User: The target is a gamma-glutamylcyclotransferase from Planctomycetota: MKPLLAVYGLLRRGERLSGILRESRLLETTTLPGFDLYDLGDYPAAVPGTGGITVEVYELPGDSLLALLDEAEGVHEVPPLYRRERVGEWHLYLYARPLVGSPRIPSGDWLA

The starting nanobody is: QVQLVESGGGLVQAGGSLRLSCAASERTLLIPGMGWFRQAPGKEREFVAAISVRGKNIDYADSVKGRFTISRDNNKNTISLQMNSLKPEDTAVYYCAARLGKLFSGKEEKYQHWGQGTQVTVSS

This is the structural model for those sequences.
């Protein structure tokens, strides 16, 4: 089965890293409940919370792209910048460092 | 595949200025974090300056702080390095490098794409 990835920031259509997903298929845009979104300036941070975040869900061509995405998201850093988690059938990158003074994005939508 | 092309190197007298530019081949869909590194003859390649994917984070090597300025044009896949008050010890091949992803770093092993380099020579 091809992996599914929910993205909410720089990987979204039109954003600065969207080219990584150029061979992936956008399936839907929807709100994912249970997360809050914060503005870190260069990119957003999603963390568990009581709100919702706007995500684009992509079907990836294969697992090799997840390895590239893990590198792009700093998963293997110490400490990790993001961690890749599963929410249902979807992979999701959650921010893995402390939030220090970053403003919340109340809409949950990086592109709003 | 990101391809990086440096320009602006040359010969300049000490105290002078040069402006380096680096253009990335992917203009609309991939705007990576970028940096400048340099290598003098017989020395290890060293960090000079880095700028984050949206330009919100910038860092410099201590040896160039206050003299060099990195910038990027957010509408173009281009970064620049303005080098003022140049010294003979700034003589090196200067490399543009790009990191695909969000991590902001001055460590060269974190950069996946490299230009061919441009020579900067500062005469006394």
């Amino acid at each position: 089965m091809k992996p599914l990835l929910a993205v909410y920031g720089l990987l979204r259509r039109g954003e600065r890293l969207s080219g990584i997903l150029r061979e992936s298929r956008l399936l839907e845009t929807t709100t994912l409940p249970g997360f809050d979104l914060y503005d870190l300036g260069d990119y957003p941070a999603a963390v568990p919370g009581t709100g919702g975040i706007t995500v684009e869900v992509y079907e990836l061509p294969g697992d090799s792209l997840l390895a590239l995405l893990d590198e792009a998201e700093g998963v293997h850093e110490v400490p990790p910048l993001y961690r890749r988690e599963r929410v249902g059938e979807w992979h999701l990158y959650l921010y893995a460092r402390p939030l220090v003074g970053s403003p919340r994005i109340p809409s949950g939508d990086w592109l709003a | 595949q990101v391809q990086l092309v440096e320009s602006g190197g040359g010969l300049v007298q000490a105290g002078g200025s040069l402006r380096l530019s680096c253009a990335a081949s992917e203009r609309t869909l991939l705007i990576p974090g970028m940096g400048w590194f340099r290598q003098a003859p017989g020395k290890e390649r060293e960090f000079v300056a880095a700028i984050s994917v949206r330009g919100k984070n910038i860092d410099y090597a201590d040896s160039v702080k206050g003299r060099f300025t990195i910038s990027r044009d957010n509408n173009k896949n281009t970064i620049s390095l303005q080098m003022n008050s140049l010294k003979p010890e700034d003589t090196a091949v200067y490399y543009c490098a790009a990191r695909l992803g969000k991590l902001f770093s001055g460590k060269e092993e974190k950069y996946q794409h490299w230009g061919q380099g441009t020579q900067v020579t500062v005469s006394s």

Where do they meet?

Advisor: The site includes the target's Leu10, the stretch from Arg16 to Arg22, a loop around Asp42, and a partly helical, acidic region from Leu68 to Tyr82. The nanobody's CDR1 lies by target Arg16 and Leu17, CDR2 hydrogen-bonds to Asp42, and CDR3 forms salt bridges with Glu73 and Glu77. Numbering is sequential along each chain, not an antibody scheme. All structures and outcomes here are computed, and none has been measured.

User: Call the best design at each point the parent. Does L29M/L103H undermine what it already does well?

Advisor: Yes, predicted binding weakens, so the parent stays. In CDR3, Leu103 rests against target Glu77, whereas His103 hydrogen-bonds to target Tyr43. Binder residue 29 only grazes the target either way, and nearby Ile31 loses its hold on target Arg16. Either replacement could be responsible.

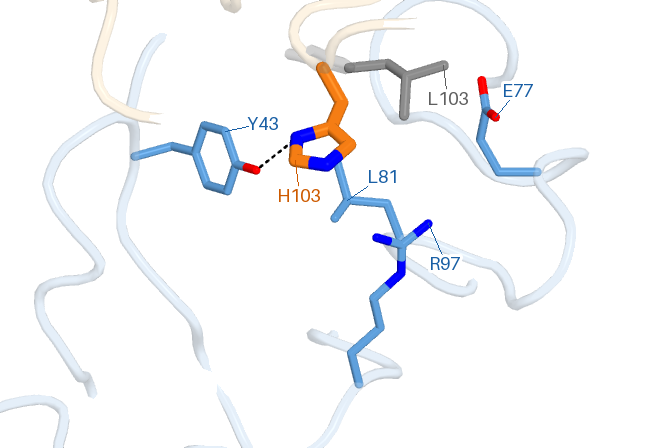
L103H near target Tyr43 and Glu77, with the old side chain gray, the new one orange and target residues blue. Only one of the repeated predictions is pictured each time, with dashes for its possible hydrogen bonds; the discussion ignores those that don't recur across predictions.

User: Is V53G/G55L a stronger or weaker binder than the parent?

Advisor: Far weaker in the prediction, and it is dropped. The parent's Val53 contacts target Leu10, Arg16 and Asp42, and its Gly55 backbone bonds to Asp42. The variant cannot be placed reliably, so lost packing or a crowded CDR2 turn is only an inference.

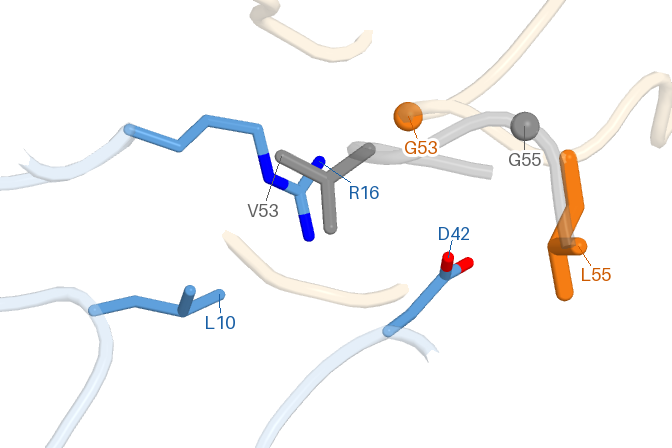
V53G/G55L with target Leu10, Arg16 and Asp42.

User: What is the net effect of P32L/G101S?

Advisor: A predicted gain in binding, making this the parent. Pro32 in CDR1 has no stable contact, while Leu32 reaches the target's nonpolar Leu17 and Ala72. Binder Leu30 also gains target Leu68 and Ala72, and Ser101 in CDR3 brushes Glu71, Ala72 and Gly74. Better hydrophobic coverage may explain it, though the two replacements are not separated.

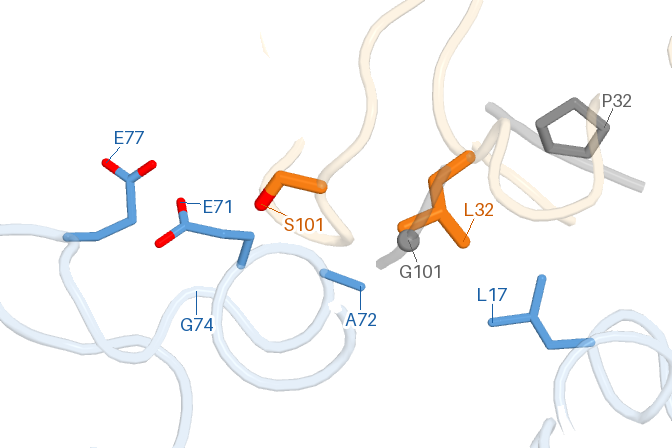
P32L/G101S with target Leu17, Glu71 and Ala72.

User: Does L29I/V53T undermine this parent?

Advisor: Yes, modelled binding falls, and neither is kept. Ile29 loses the contact that Leu29 now has with target Ile20. Thr53 hydrogen-bonds to target Arg16 and still meets Asp42, but gives up valine's packing against Leu10 and Arg16. A hydroxyl may be a poor substitute for a methyl there.

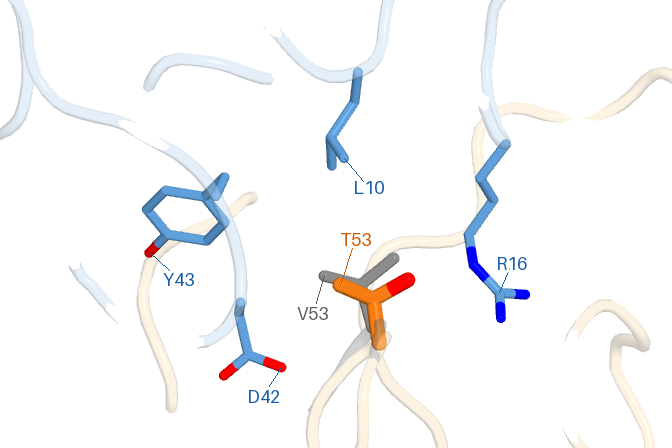
V53T among target Leu10, Arg16 and Asp42.

User: Is L30Y/V53T stronger or weaker?

Advisor: Weaker, by prediction, so the parent stands. Thr53 makes the same trade, while Tyr30 keeps target Ile20 and Leu68 but loses leucine's contacts with Leu17 and Ala72. Two losses cast suspicion on threonine, although neither design tests it alone.

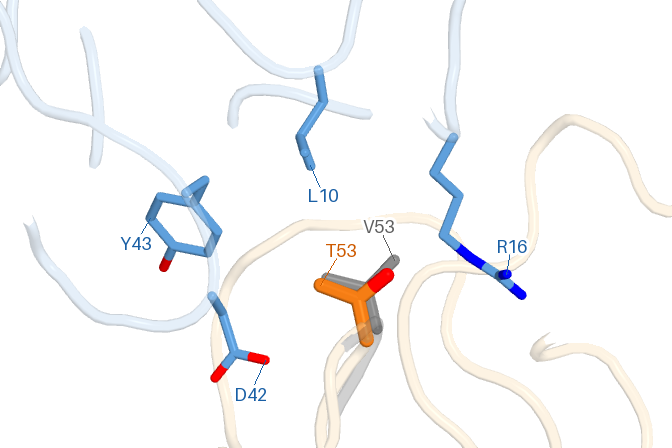
V53T beside target Leu10, Arg16, Asp42 and Tyr43.

User: What does L32I/R54N do to binding overall?

Advisor: No net effect is predicted, and the parent stays. Ile32 covers target Leu17 and Ala72 as leucine does. Asn54 loses arginine's packing against target Trp110 but adds hydrogen bonds to Arg16 and the Asp42 backbone, which may compensate.

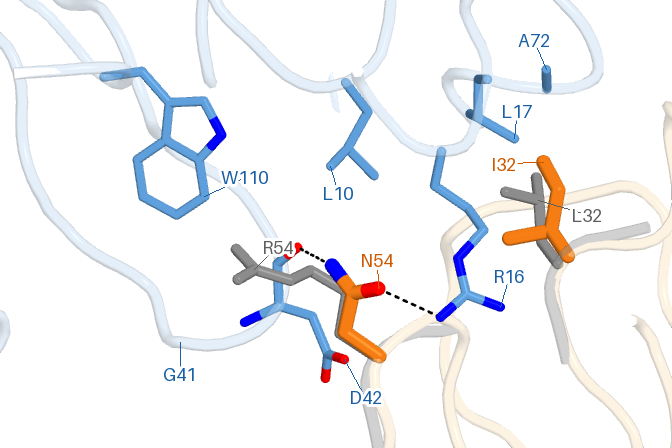
L32I/R54N with target Arg16, Leu17, Asp42, Ala72 and Trp110.

User: Does K56R/S101F undermine the parent?

Advisor: Yes, predicted binding drops sharply, and both are discarded. Arg56 keeps lysine's contacts with target Gly41 and Asp42, and Phe101, like serine, only skims Glu71 and Ala72. The contacts do not explain so large a loss.

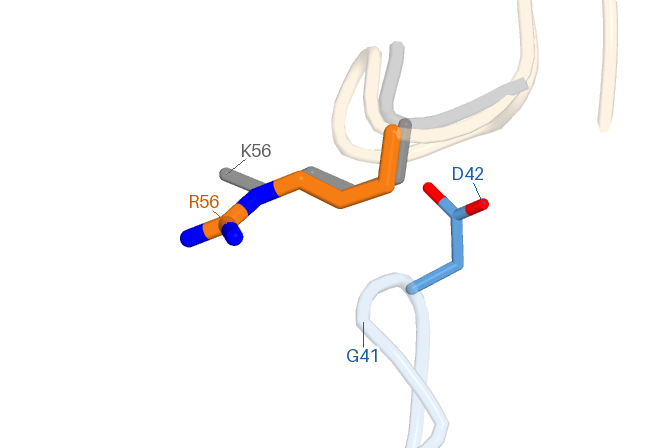
K56R beside target Gly41 and Asp42.

User: Is G55R/R99Y the stronger or weaker binder?

Advisor: Much weaker as modelled, so it is set aside. Arg55 loses glycine's backbone bond to target Asp42, perhaps because this turn needs a shape that glycine adopts easily. Binder residue 99 has no stable contact before or after, while the binder's Leu30 and Leu32 both lose target Ala72.

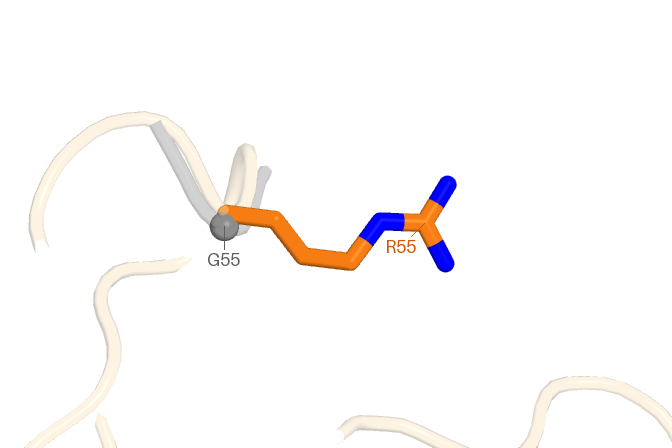
G55R, with the parent laid onto the new pose.

User: What is the net effect of L29Y/L103A?

Advisor: A computed gain, and both carry forward. Where Leu29 meets only target Ile20, Tyr29 spreads across Gly19, Ile20 and Arg22 and hydrogen-bonds to Arg22. A broad ring with a polar tip plausibly suits this mixed surface. Ala103 keeps leucine's contact with target Glu77 and may also contribute.

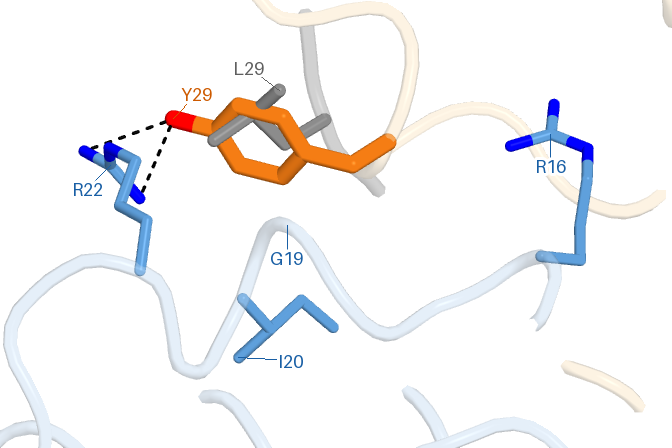
L29Y with target Gly19, Ile20 and Arg22.

User: Does R54K/A103W undermine the new parent?

Advisor: No, it keeps pace in predicted binding, but is not adopted. Lys54 holds target Asp42 while losing Gly41 and Trp110. Trp103 reaches beyond target Glu77 to Leu81 and Arg97, yet binder Lys110 loses its salt bridge to Glu77. Gains and losses may cancel.

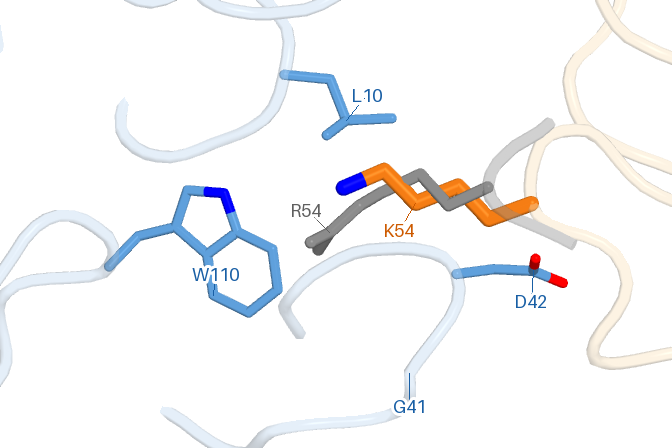
R54K with target Gly41, Asp42 and Trp110.

User: Is I31V/L32I stronger or weaker?

Advisor: Stronger in the prediction, and it becomes the parent. Val31 loses isoleucine's backbone bond to target Arg16, and Ile32 retains Leu17 and Ala72, so the contacts offer no clear reason. L32I also appears in the neutral design with R54N, but that cannot establish which replacement helps here.

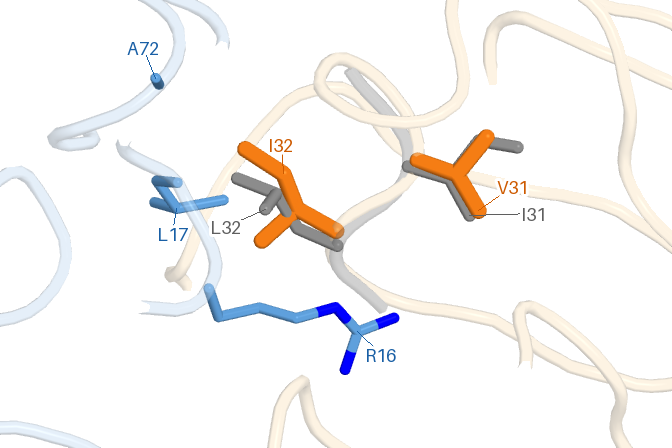
I31V/L32I with target Arg16, Leu17 and Ala72.

User: How does binding change on balance with Y29F/N57R?

Advisor: It is expected to stay level, and the parent remains. Phe29 covers target Gly19, Ile20 and Arg22 without tyrosine's hydrogen bond, suggesting that the ring matters more than the hydroxyl. Arg57 gives up asparagine's bond to target Asp42, while binder Gln112 gains one to target Glu71.

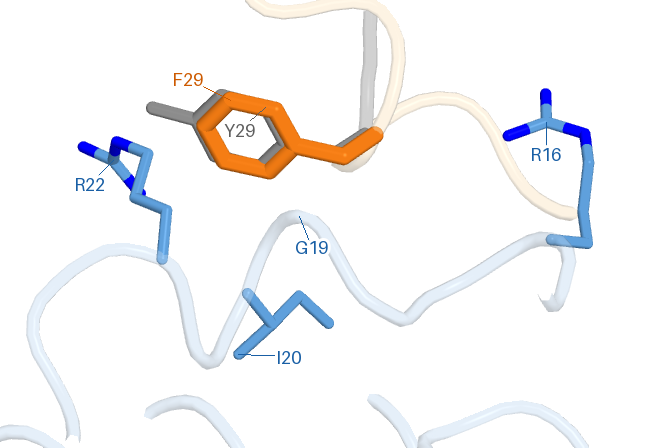
Y29F with target Gly19, Ile20 and Arg22.

User: Does I32P/G55N undermine what the parent does well?

Advisor: Yes, modelled binding declines, and it is dropped. Pro32 loses isoleucine's packing against target Leu17 and Ala72, and Asn55 loses glycine's backbone bond to Asp42. Binder Tyr29 also lets go of target Arg22. Both CDR1 and CDR2 lose contacts, so the blame cannot be divided.

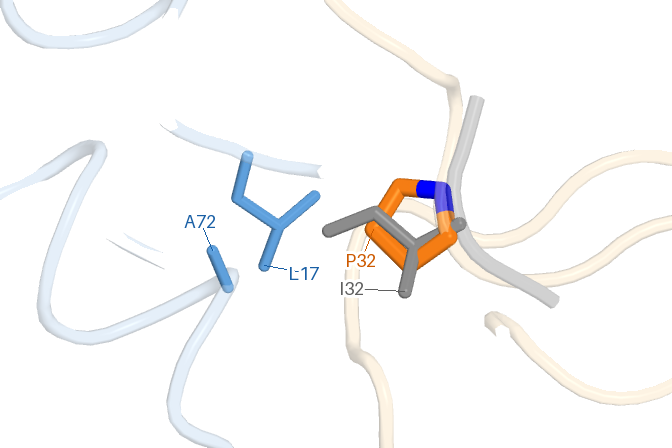
I32P with target Leu17 and Ala72.

User: Is L30V/R99G stronger or weaker than the parent?

Advisor: Weaker as computed, so neither carries forward. Val30 still meets target Leu68, but Gly99 removes the salt bridge that Arg99 makes with target Glu77 in this parent. Lost charge pairing or a looser CDR3 could account for it, as could the shorter valine.

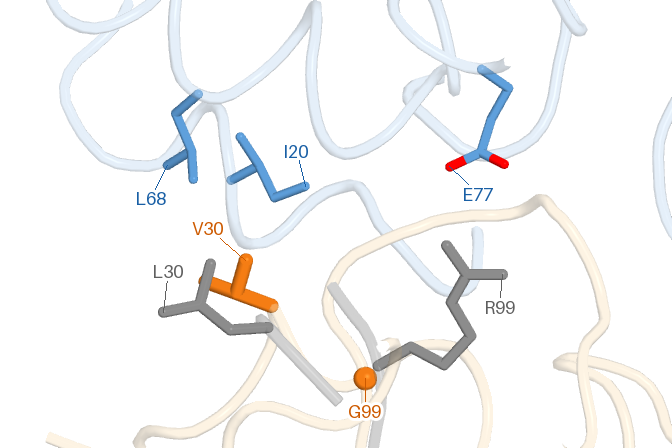
L30V/R99G with target Ile20, Leu68 and Glu77.

User: What is the net effect of R54A/S101A?

Advisor: A large predicted loss, leaving the parent in place. Ala54 keeps target Asp42 but loses Gly41 and Trp110. Ala101 cannot make the hydrogen bond that Ser101 now gives to the target's Glu71 backbone. Since designs with Asn54 or Lys54 hold level without Trp110, the missing serine hydroxyl is a reasonable suspect.

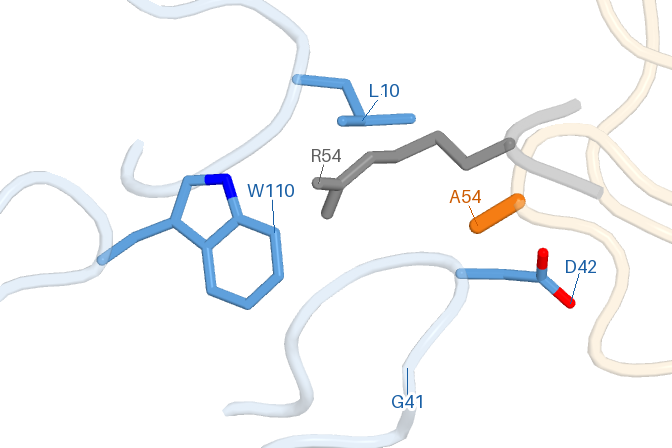
R54A with target Gly41, Asp42 and Trp110.

User: Does Y29T/S101Y undermine the parent?

Advisor: Yes, severely in the prediction, and it is discarded. Thr29 loses the ring's whole patch on target Gly19, Ile20 and Arg22. Tyr101 leans against target Glu71 without serine's hydrogen bond, and binder Arg99 loses its salt bridge. Either replacement could be costly.

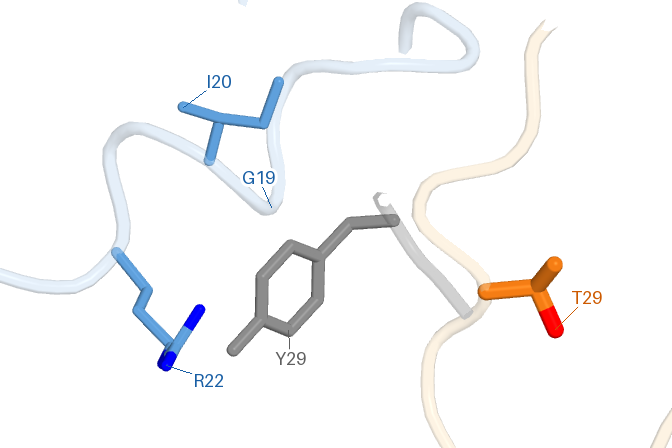
Y29T with target Gly19, Ile20 and Arg22.

User: Is V31I/S101K stronger or weaker?

Advisor: Far weaker as modelled, so the parent holds. Binder residue 31 makes only glancing contact either way. Lys101 exchanges serine's bond to the target backbone for salt bridges with Glu71 and Glu77. Complementary charge is apparently not enough, and the position may need a small hydrogen-bond donor.

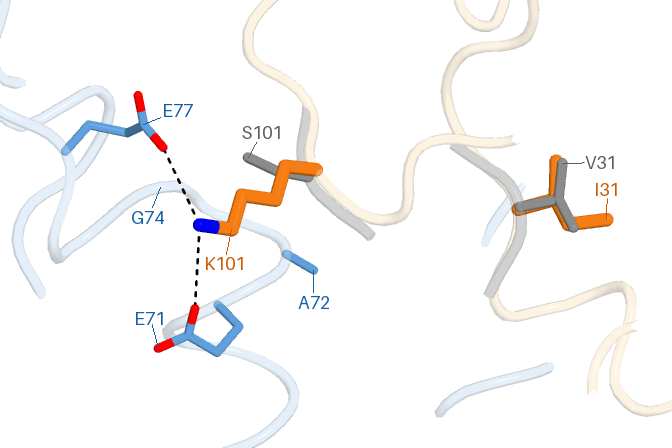
V31I/S101K with target Glu71, Ala72 and Glu77.

User: What is the net effect of K102M/Q112H?

Advisor: None is predicted, and the parent is retained. Met102 loses lysine's salt bridge to target Glu73 but keeps the backbone bond to Ala72 and the packing against Leu17, Tyr43, Glu73 and Tyr82, adding Leu10. A long side chain may matter more here than its charge. His112, like glutamine, hardly reaches target Glu71.

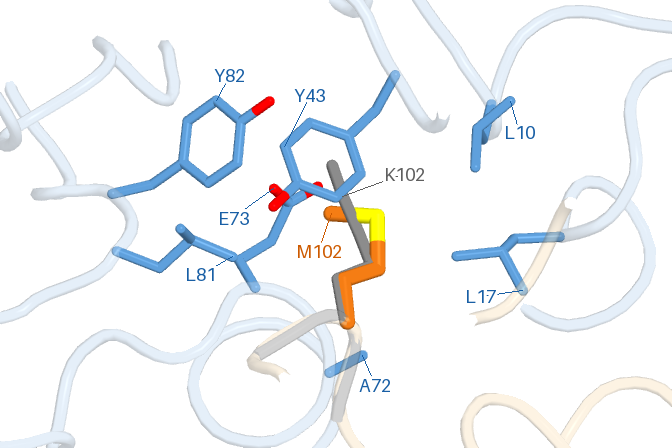
K102M among target Leu10, Leu17, Tyr43, Glu73 and Tyr82.

User: Which design comes out best overall?

Advisor: The one carrying L29Y/I31V/P32I/G101S/L103A relative to the start. It is predicted to bind far better than the starting nanobody, with a confidently modelled interface.

Its sequence is: QVQLVESGGGLVQAGGSLRLSCAASERTYLVIGMGWFRQAPGKEREFVAAISVRGKNIDYADSVKGRFTISRDNNKNTISLQMNSLKPEDTAVYYCAARLSKAFSGKEEKYQHWGQGTQVTVSS

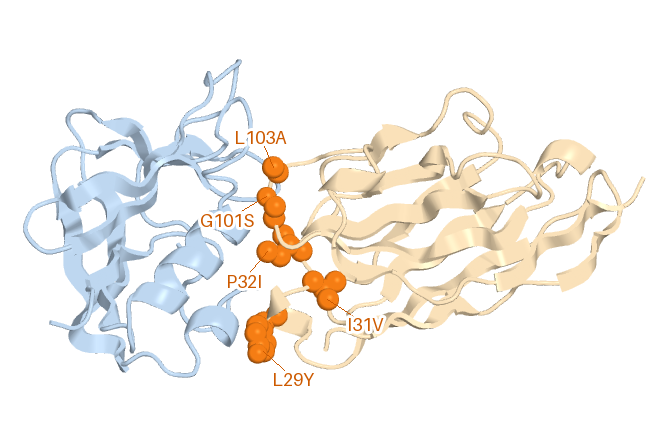
The whole final complex, with the target pale blue, the binder pale orange and side chains that differ from the start as orange spheres.

User: What does this target want from a binder?

Advisor: With replacements made in pairs, preferences at single positions remain inferences. In CDR1, the predictions favor an aromatic ring at 29 over target Gly19, Ile20 and Arg22, leucine at 30 against Leu68, and isoleucine or leucine at 32 against Leu17 and Ala72. In CDR2, they favor preserving the hydrogen bonds around target Asp42, with nonpolar Val53 and Gly55 intact, while 54 accepts arginine, lysine or asparagine.

In CDR3, they favor small, polar Ser101 by the target's Glu71 backbone, a long lysine or methionine at 102 against target Tyr43 and Tyr82, and Arg99 near target Glu77. Alanine suffices at 103. They disfavor proline at 32, glycine or threonine at 53, side chains at 55, and trading Ser101 for alanine or something bulky, even when that adds salt bridges.